Client: My target is a carboxymuconolactone decarboxylase family protein from Hyphomicrobiales: MAIDLDRIPSTYLQDYHPEVGDSFKAMRQAIATGPLDYETCEYIVIASFAQAGFEEPLKIHVTRMLNRGTPIANVKHAVEVTLGATTPLFAVVRALRWIDEAVAENAKA

My starting antibody Fv is: VH: EVKLEESGGGLVQPGGSMKLSCAASGFKFELYLLDWVRQSPEKGLEWVAEIDDDYYFYATNYAESVKGRFTISRDDSRSVVYLQMNNLKPEDTGIYYCTGRALYYWGQGTTLTVSS VL: DIVLTQSPASLAVSLGQRATISCRASESVSSNGYNRLNWFQQKAGQPPKFLIYAASELASGVPARFSGSGSGTDFSLIIHPVEEDDTAVYFCQQNKSTHWTFGGGTKLEIK

Computed backbone of the complex, before any changes:
């Protein structure tokens, strides 16, 4: 069974074009050898999705953090930290609302 | 609702092998960290093994007491996590719990007894 | 591995009173802005149940009479007021290191 609209993008790519998917995963593995821990990396990624306005990947990554016990307040703070630098108020607030939605969706699961 | 159901426990002689299975439902299994935890009267609760999701390369980690003897694996398409246990010792006797979401979800446990 | 030492090993408390259970870690379990110390309740014949994460955050559906406190190496689980349903063994657990460990447990009885 394959559910294209429900598939995580990297899994879709892996199924659709395995050679490209394998290369993407290899690149991600190389990045993961760096000195920052998992939570720090996820905070950076979530803040970047917030700035870019990428709702679905933001919610997926927030859900991963919640599933590993990261407090919601810490996830929200990672987004807030960018306010006044490069992320405007509306984008920060929009992302905070998306985080609340992901929390509610995760609690229902 | 979230459900985790372990199976495969039983009686085995020292040096033997056993494979535990855990069927999961009610959550998006592919986003979850999955762990096995065991419990015995002598050692209490003891974390055994962990496997991460595909985003984290199915990375595994093991308690030192089982490293090299136990192998955790998962099948995301079937929502099942496994624990292959080789070269079993009496010290491995206990109730084995399948867990998800960093110990937030627990199964009912399956009992492994390693005895002559 | 990080060793978690719980005290007392057992505790008898009257209905409506306060129970306090301690957990001491052999090294700090704080990192990235929170304490990686969790509490579990285990009733006879059941698997453990998640009570508190990040030292003080209640898990979903856990009554407000449970609370957690502490930081670094010293933590407490507080139950107030104690009810009949609270008879169980309580465990602390750390997820600071990649090798998770549990405390030895504290048995709570209602006298």
């Amino acid at each position: 069974m394959a559910i294209d609209l429900d598939r995580i993008p990297s899994t879709y790519l892996q199924d659709y074009h395995p050679e490209v998917g394998d290369s993407f995963k290899a690149m991600r593995q190389a990045i993961a050898t760096g000195p920052l821990d998992y939570e720090t990396c996820e905070y950076i990624v979530i803040a970047s999705f917030a700035q870019a306005g990428f709702e679905e990947p933001l919610k997926i990554h927030v859900t991963r953090m919640l599933n590993r016990g990261t407090p919601i307040a810490n996830v929200k703070h990672a987004v807030e930290v960018t306010l006044g630098a490069t992320t405007p108020l509306f984008a920060v607030v929009r992302a905070l609302r998306w985080i609340d939605e992901a929390v509610a969706e995760n609690a229902k699961a | 609702e979230v459900k985790l159901e372990e199976s495969g426990g039983g009686l085995v002689q020292p040096g033997g092998s056993m494979k535990l299975s855990c069927a999961a439902s009610g959550f998006k299994f592919e986003l979850y960290l999955l762990d096995w935890v065991r419990q015995s009267p002598e050692k209490g609760l003891e974390w055994v093994a962990e496997i991460d999701d595909d985003y984290y390369f199915y990375a595994t980690n093991y308690a030192e007491s089982v490293k090299g003897r136990f192998t955790i694996s998962r099948d995301d398409s079937r929502s099942v996590v496994y624990l292959q246990m080789n070269n079993l010792k009496p010290e491995d006797t206990g109730i084995y719990y399948c867990t998800g979401r960093a110990l937030y979800y627990w199964g009912q446990g399956t009992t492994l007894t390693v005895s002559s | 591995d990080i060793v978690l030492t719980q005290s007392p090993a057992s505790l008898a408390v009257s209905l409506g009173q306060r129970a306090t259970i301690s957990c001491r870690a052999s090294e700090s379990v704080s990192s990235n802005g929170y304490n990686r110390l969790n509490w579990f309740q285990q009733k006879a014949g059941q698997p453990p149940k998640f009570l508190i994460y990040a030292a003080s955050e209640l898990a979903s559906g856990v009554p407000a009479r449970f609370s957690g406190s502490g930081s670094g190496t010293d933590f407490s689980l507080i139950i107030h007021p104690v009810e009949e349903d609270d008879t169980a063994v309580y465990f602390c657990q750390q997820n600071k290191s990649t090798h998770w460990t549990f405390g030895g447990g504290t048995k709570l009885e209602i006298k």

How does it sit?

Consultant: Every structure and binding effect here is computed, however plausible, and none is measured. Numbering is sequential along each chain; binder residues carry HC (heavy chain) or LC (light chain), and unprefixed residues are the target's.

The Fv meets a largely helical surface. In CDR-H2, HC Asp52, HC Asp53 and HC Asp54 form salt bridges with Arg68, Arg64 and Lys25, respectively, beside aromatic residues touching Arg28 and Tyr38. CDR-H1 reaches Ile8, CDR-H3 meets Asn67, and CDR-L1 faces Asp37, Glu39 and Pro71. This design is our initial reference.

Client: I'm planning HC Leu31→Ile and HC Tyr55→Ile. What happens to binding?

Consultant: Predicted binding decreases. HC Ile31 keeps the leucine's contacts and adds Thr63. HC Tyr55 hydrogen-bonds to Arg28 and lies against Arg28, His61 and Arg64, whereas isoleucine retains only Arg64. Losing the ring is the likelier cause.

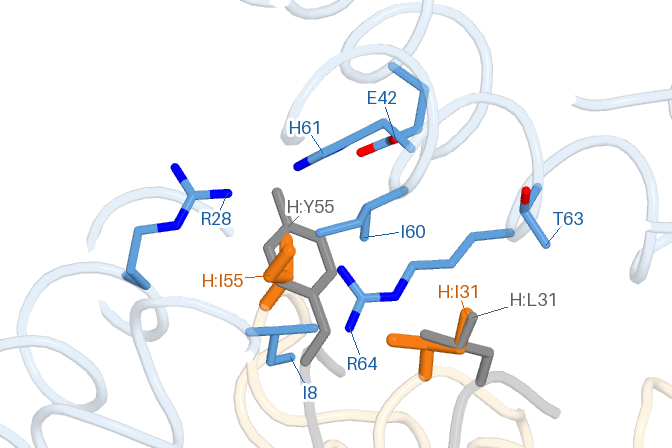
HC Leu31→Ile and HC Tyr55→Ile near Ile8, Arg28 and Arg64, with old side chains gray, new ones orange and target residues blue. In every panel, a dashed line is a polar contact in that particular model; some don't hold up in repeat predictions, and the text doesn't count them.

Client: How would HC Tyr32→Asn with HC Phe57→Trp change engagement?

Consultant: It strengthens predicted engagement, so this mutant becomes the reference. HC Asn32 still touches Asn67. HC Trp57 keeps Arg28, Gln29 and Ala32 but loses Lys25. A broader ring may cover this helix better, though the contacts don't show which substitution helps.

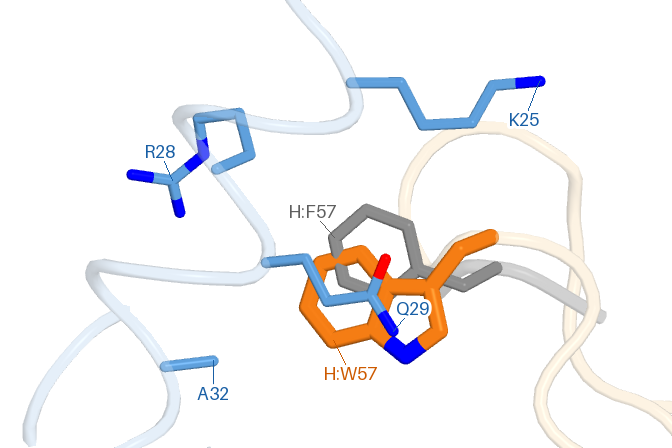
HC Phe57→Trp beside Lys25, Arg28, Gln29 and Ala32.

Client: Will the target be bound less tightly after HC Asp53→Glu, LC Asn32→Gly and LC Tyr34→Phe?

Consultant: No, about equally tightly in the prediction, so the reference stays. HC Glu53 keeps the salt bridges to Arg64 and Arg68. LC Gly32 gives up hydrogen bonds to Asp37, Glu39 and Asn74, while LC Phe34 loses its bond to Glu39 but stays against Pro71. Those bonds may be worth little, since exposed polar groups can bond to water instead.

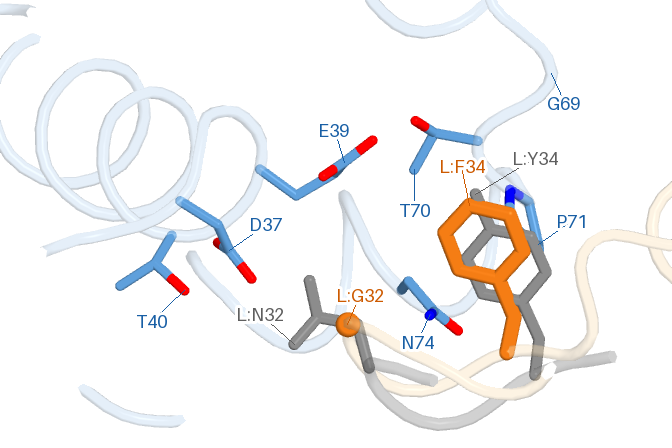
LC Tyr34→Phe and LC Asn32→Gly near Asp37, Glu39, Pro71 and Asn74.

Client: Can you tell me whether HC Glu30→Ile with HC Asp53→Glu damages the interface?

Consultant: No, it is predicted to benefit binding, and both substitutions enter the reference. HC Ile30 grazes Leu5, Ile8 and Thr11, where glutamate only brushed Ile8. HC Glu53 lies along Arg64 and keeps that salt bridge, though not the one to Arg68. Since it also appears in the preceding neutral mutant, I suspect the gain involves removing a charge beside hydrophobic residues.

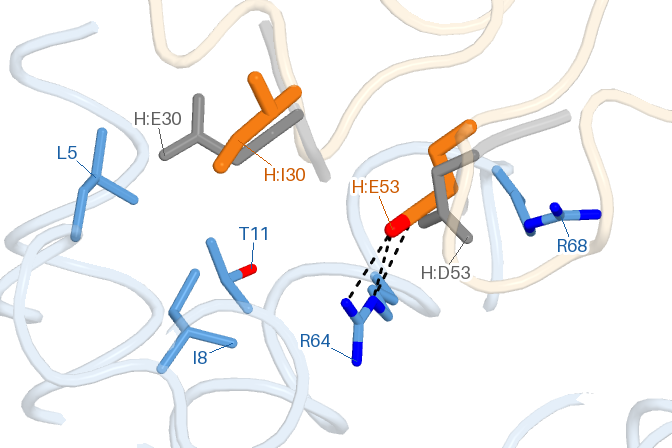
HC Asp53→Glu and HC Glu30→Ile with Leu5, Ile8, Arg64 and Arg68.

Client: With HC Ile30→Glu, HC Trp57→Leu and LC Tyr34→Thr, would you call the binder stronger or weaker?

Consultant: Much weaker, as modelled. HC Trp57 spans Lys25, Arg28, Gln29 and Ala32 and hydrogen-bonds to the Lys25 backbone; leucine reaches only Gln29. LC Thr34 keeps Pro71 but trades Glu39 for Asn74, and HC Glu30 puts the charge back near Ile8. All could contribute.

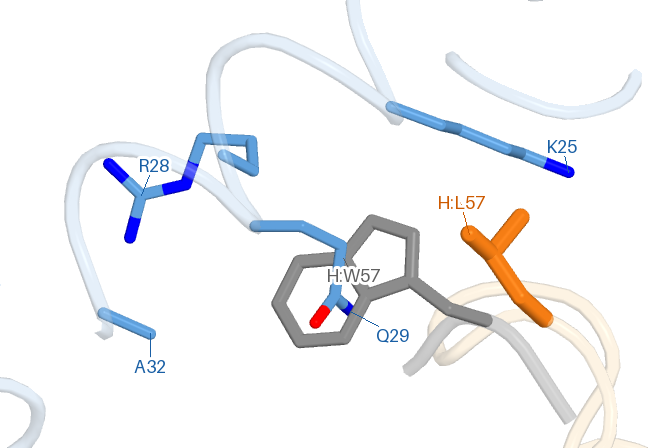
HC Trp57→Leu against Lys25, Arg28, Gln29 and Ala32.

Client: Is HC Gly26→Arg with HC Glu53→Trp likely to strengthen binding?

Consultant: No, the prediction is far weaker, and the pose shifts. HC Arg26 finds no stable partner, where glycine skimmed Ala109. HC Trp53 loses the salt bridge to Arg64 and hardly reaches it. Other HC acids pair with Arg64, but HC Asp54 loses Lys25. A bulky neutral ring probably fits this charged cluster poorly.

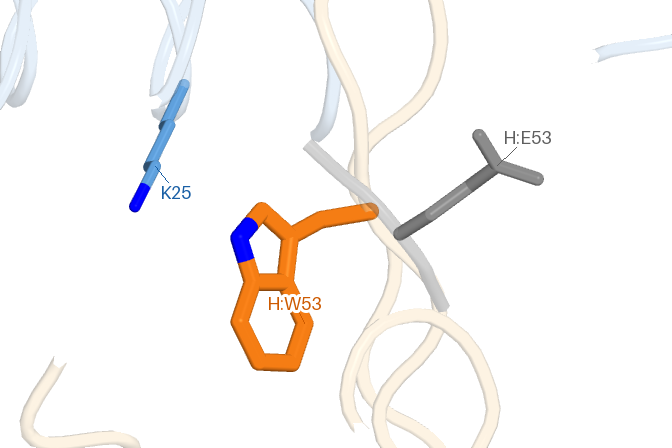
HC Glu53→Trp with Lys25, the old binder overlaid on the new pose.

Client: What happens if I introduce LC Gly33→His, LC Tyr34→Arg and LC Asn95→Gln?

Consultant: Computed binding decreases. LC Arg34 replaces the tyrosine's hydrogen bond to Glu39 with a salt bridge and bonds to Thr70 and the Arg68 and Gly69 backbones. LC His33, like glycine, only brushes Asn74; LC Gln95 loses a faint touch on Arg68, and HC Ala102 also leaves Arg68. The contacts don't readily explain the drop, but extra polar bonds evidently guarantee nothing.

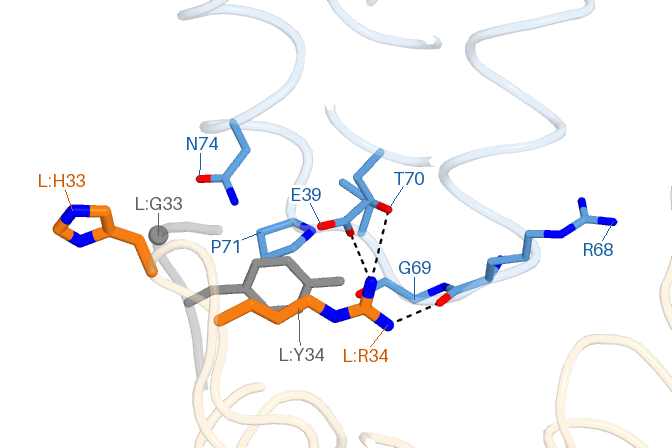
LC Tyr34→Arg and LC Gly33→His near Glu39, Gly69, Pro71 and Asn74.

Client: How would HC Asp52→Glu, HC Ala102→Thr and LC Tyr34→Phe affect engagement?

Consultant: They strengthen it in the model, and this mutant becomes the reference. HC Glu52 keeps the Arg68 salt bridge. HC Thr102 swaps alanine's contact with Arg68 for a hydrogen bond to the Asn67 backbone. LC Phe34 releases Glu39 but retains Pro71. Nearby, the HC Leu31 backbone gains a bond to Arg68. No substitution can take the credit alone.

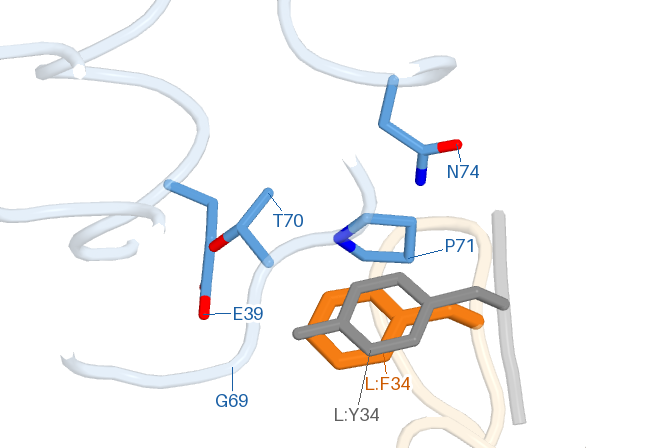
LC Tyr34→Phe with Glu39, Thr70 and Pro71.

Client: Will binding be less tight after HC Tyr55→Val and LC Phe34→Val?

Consultant: Yes, far less tight by prediction. HC Val55 loses the tyrosine's packing against Ser10, Arg28, His61 and Arg64, and its backbone bond to Arg28. LC Val34 still touches Pro71, so I mainly suspect HC position 55, where valine seems too short.

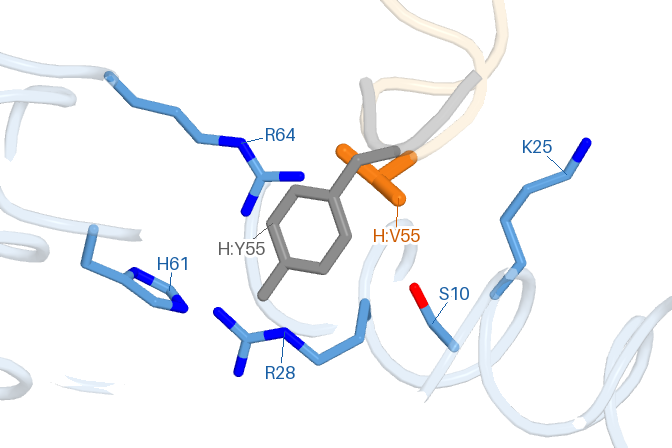
HC Tyr55→Val among Ser10, Arg28, His61 and Arg64.

Client: Would HC Tyr55→Ser with HC Tyr56→Trp damage the interface?

Consultant: Yes, predicted binding suffers badly. HC Ser55 leaves the tyrosine's site almost empty, just grazing Arg64. HC Trp56 stays against Tyr38 and Arg68 but loses Arg64 and the hydrogen bond to Tyr38. A larger ring next door apparently cannot make up for the missing one.

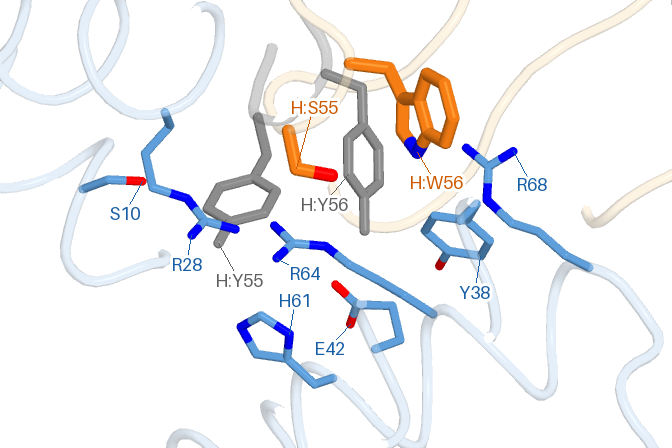
HC Tyr56→Trp and HC Tyr55→Ser near Arg28, Tyr38, Arg64 and Arg68.

Client: Would HC Thr102→Ala with LC Asn32→Gly give a stronger or weaker binder?

Consultant: Neither; it is predicted to be comparable, and the reference stays. HC Ala102 loses the bond to the Asn67 backbone, and LC Gly32 loses those to Asp37 and Thr40. These look dispensable, which suggests that HC Thr102 is not the main source of the earlier gain.

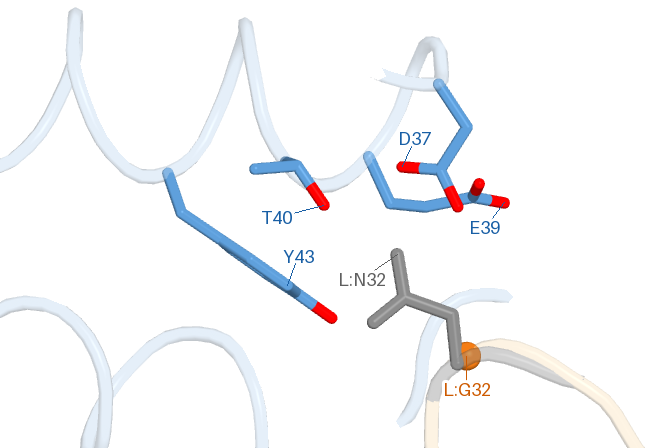
LC Asn32→Gly facing Asp37, Glu39, Thr40 and Tyr43.

Client: Is HC Asn32→Pro with LC Asn32→Val likely to strengthen binding?

Consultant: No, it is expected to weaken it greatly, and the pose moves. HC Pro32 touches Asn67 without asparagine's hydrogen bond, LC Val32 has no lasting contact, and CDR-H1 loses Leu5. Glycine sheds the same LC bonds without evident cost, so I suspect that proline distorts its loop or branched valine fits poorly.

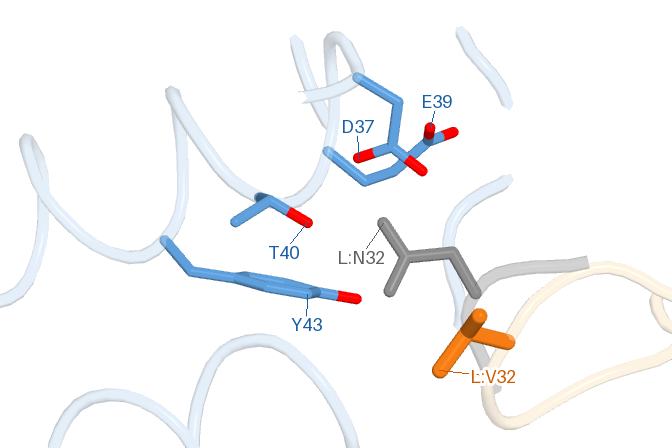
LC Asn32→Val near Asp37, Glu39, Thr40 and Tyr43.

Client: I'm considering HC Glu53→Lys and HC Tyr55→Trp. What happens to binding?

Consultant: It falls sharply in the prediction, again with a shifted pose. HC Lys53 abandons Arg64 and Arg68 for a salt bridge with Asp6. HC Trp55 leaves Arg28 for a patch including Ile8, Phe49 and Ile60. Lysine is plausibly repelled by the arginines, so tryptophan's own effect is unclear.

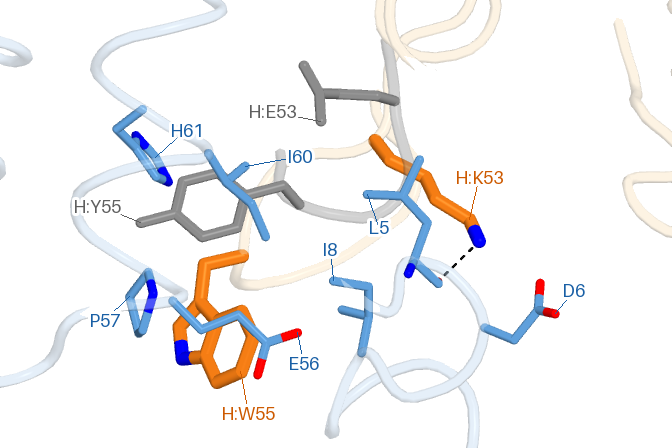
HC Tyr55→Trp and HC Glu53→Lys near Asp6, Ile8 and Ile60, the old binder overlaid on the new pose.

Client: How would HC Lys28→Tyr with HC Tyr55→Phe change engagement?

Consultant: Modelled engagement is essentially unchanged, so the reference stays. HC Tyr28 keeps Leu5, adds Ile3 and turns the Glu105 salt bridge into a hydrogen bond. HC Phe55 reproduces the tyrosine's contacts, suggesting that the ring matters more than its hydroxyl.

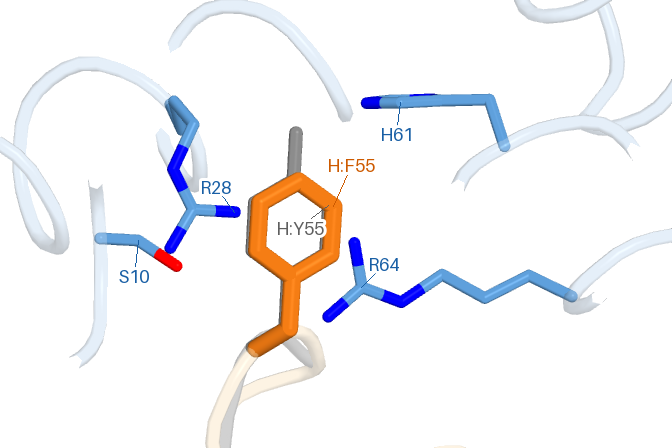
HC Tyr55→Phe among Ser10, Arg28, His61 and Arg64.

Client: Will the target be held less tightly after HC Tyr56→Met and LC Ala54→Ser?

Consultant: Yes, less tightly, as computed. HC Met56 still touches Tyr38 but loses the hydrogen bond to it and the packing against Arg64 and Arg68. LC Ser54 bonds to the Gly69 backbone, where alanine only skimmed Pro71, apparently without offsetting that loss.

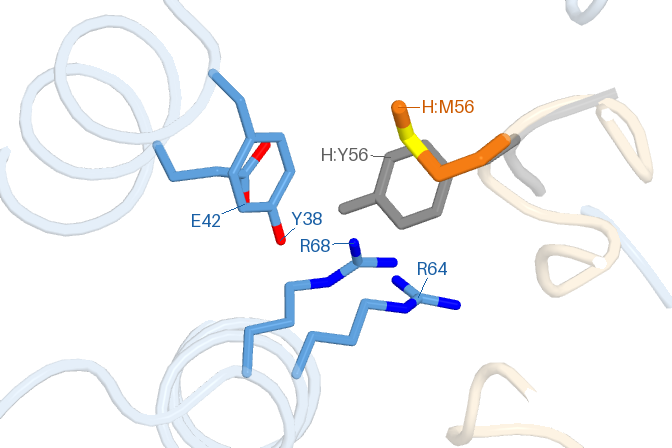
HC Tyr56→Met with Tyr38, Glu42, Arg64 and Arg68.

Client: Which design comes out best overall?

Consultant: The current reference, carrying HC Glu30→Ile, HC Tyr32→Asn, HC Asp52→Glu, HC Asp53→Glu, HC Phe57→Trp, HC Ala102→Thr and LC Tyr34→Phe. It is predicted to bind far better than the start, with a confidently modelled interface: VH: EVKLEESGGGLVQPGGSMKLSCAASGFKFILNLLDWVRQSPEKGLEWVAEIEEDYYWYATNYAESVKGRFTISRDDSRSVVYLQMNNLKPEDTGIYYCTGRTLYYWGQGTTLTVSS VL: DIVLTQSPASLAVSLGQRATISCRASESVSSNGFNRLNWFQQKAGQPPKFLIYAASELASGVPARFSGSGSGTDFSLIIHPVEEDDTAVYFCQQNKSTHWTFGGGTKLEIK

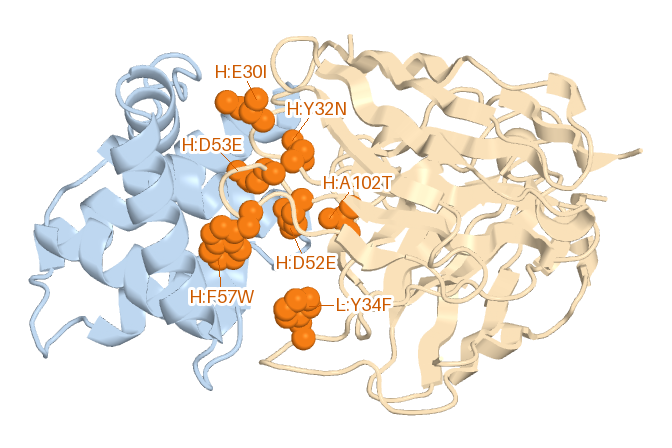
The final complex, target pale blue and binder pale orange, with side chains that differ from the start as orange spheres.

Client: What does this target want from a binder?

Consultant: The predictions favor an acidic, aromatic CDR-H2, though the substitutions come in groups, so individual roles are inferred. Acids at HC positions 52 to 54 complement Arg68, Arg64 and Lys25. Flat rings suit the neighboring surface, much of it arginine: tyrosine or phenylalanine at HC 55, tyrosine at HC 56 and tryptophan at HC 57.

Around that core, they favor hydrophobic side chains at HC 30 and 31 near Leu5 and Ile8, asparagine at HC 32 against Asn67, and an aromatic at LC 34 on Pro71. HC 28, HC 102 and LC 32 allow some variation.

They disfavor shrinking the CDR-H2 rings, placing lysine or tryptophan at HC 53, combining proline at HC 32 with valine at LC 32, and trading aromatic packing for extra polar bonds at the edge.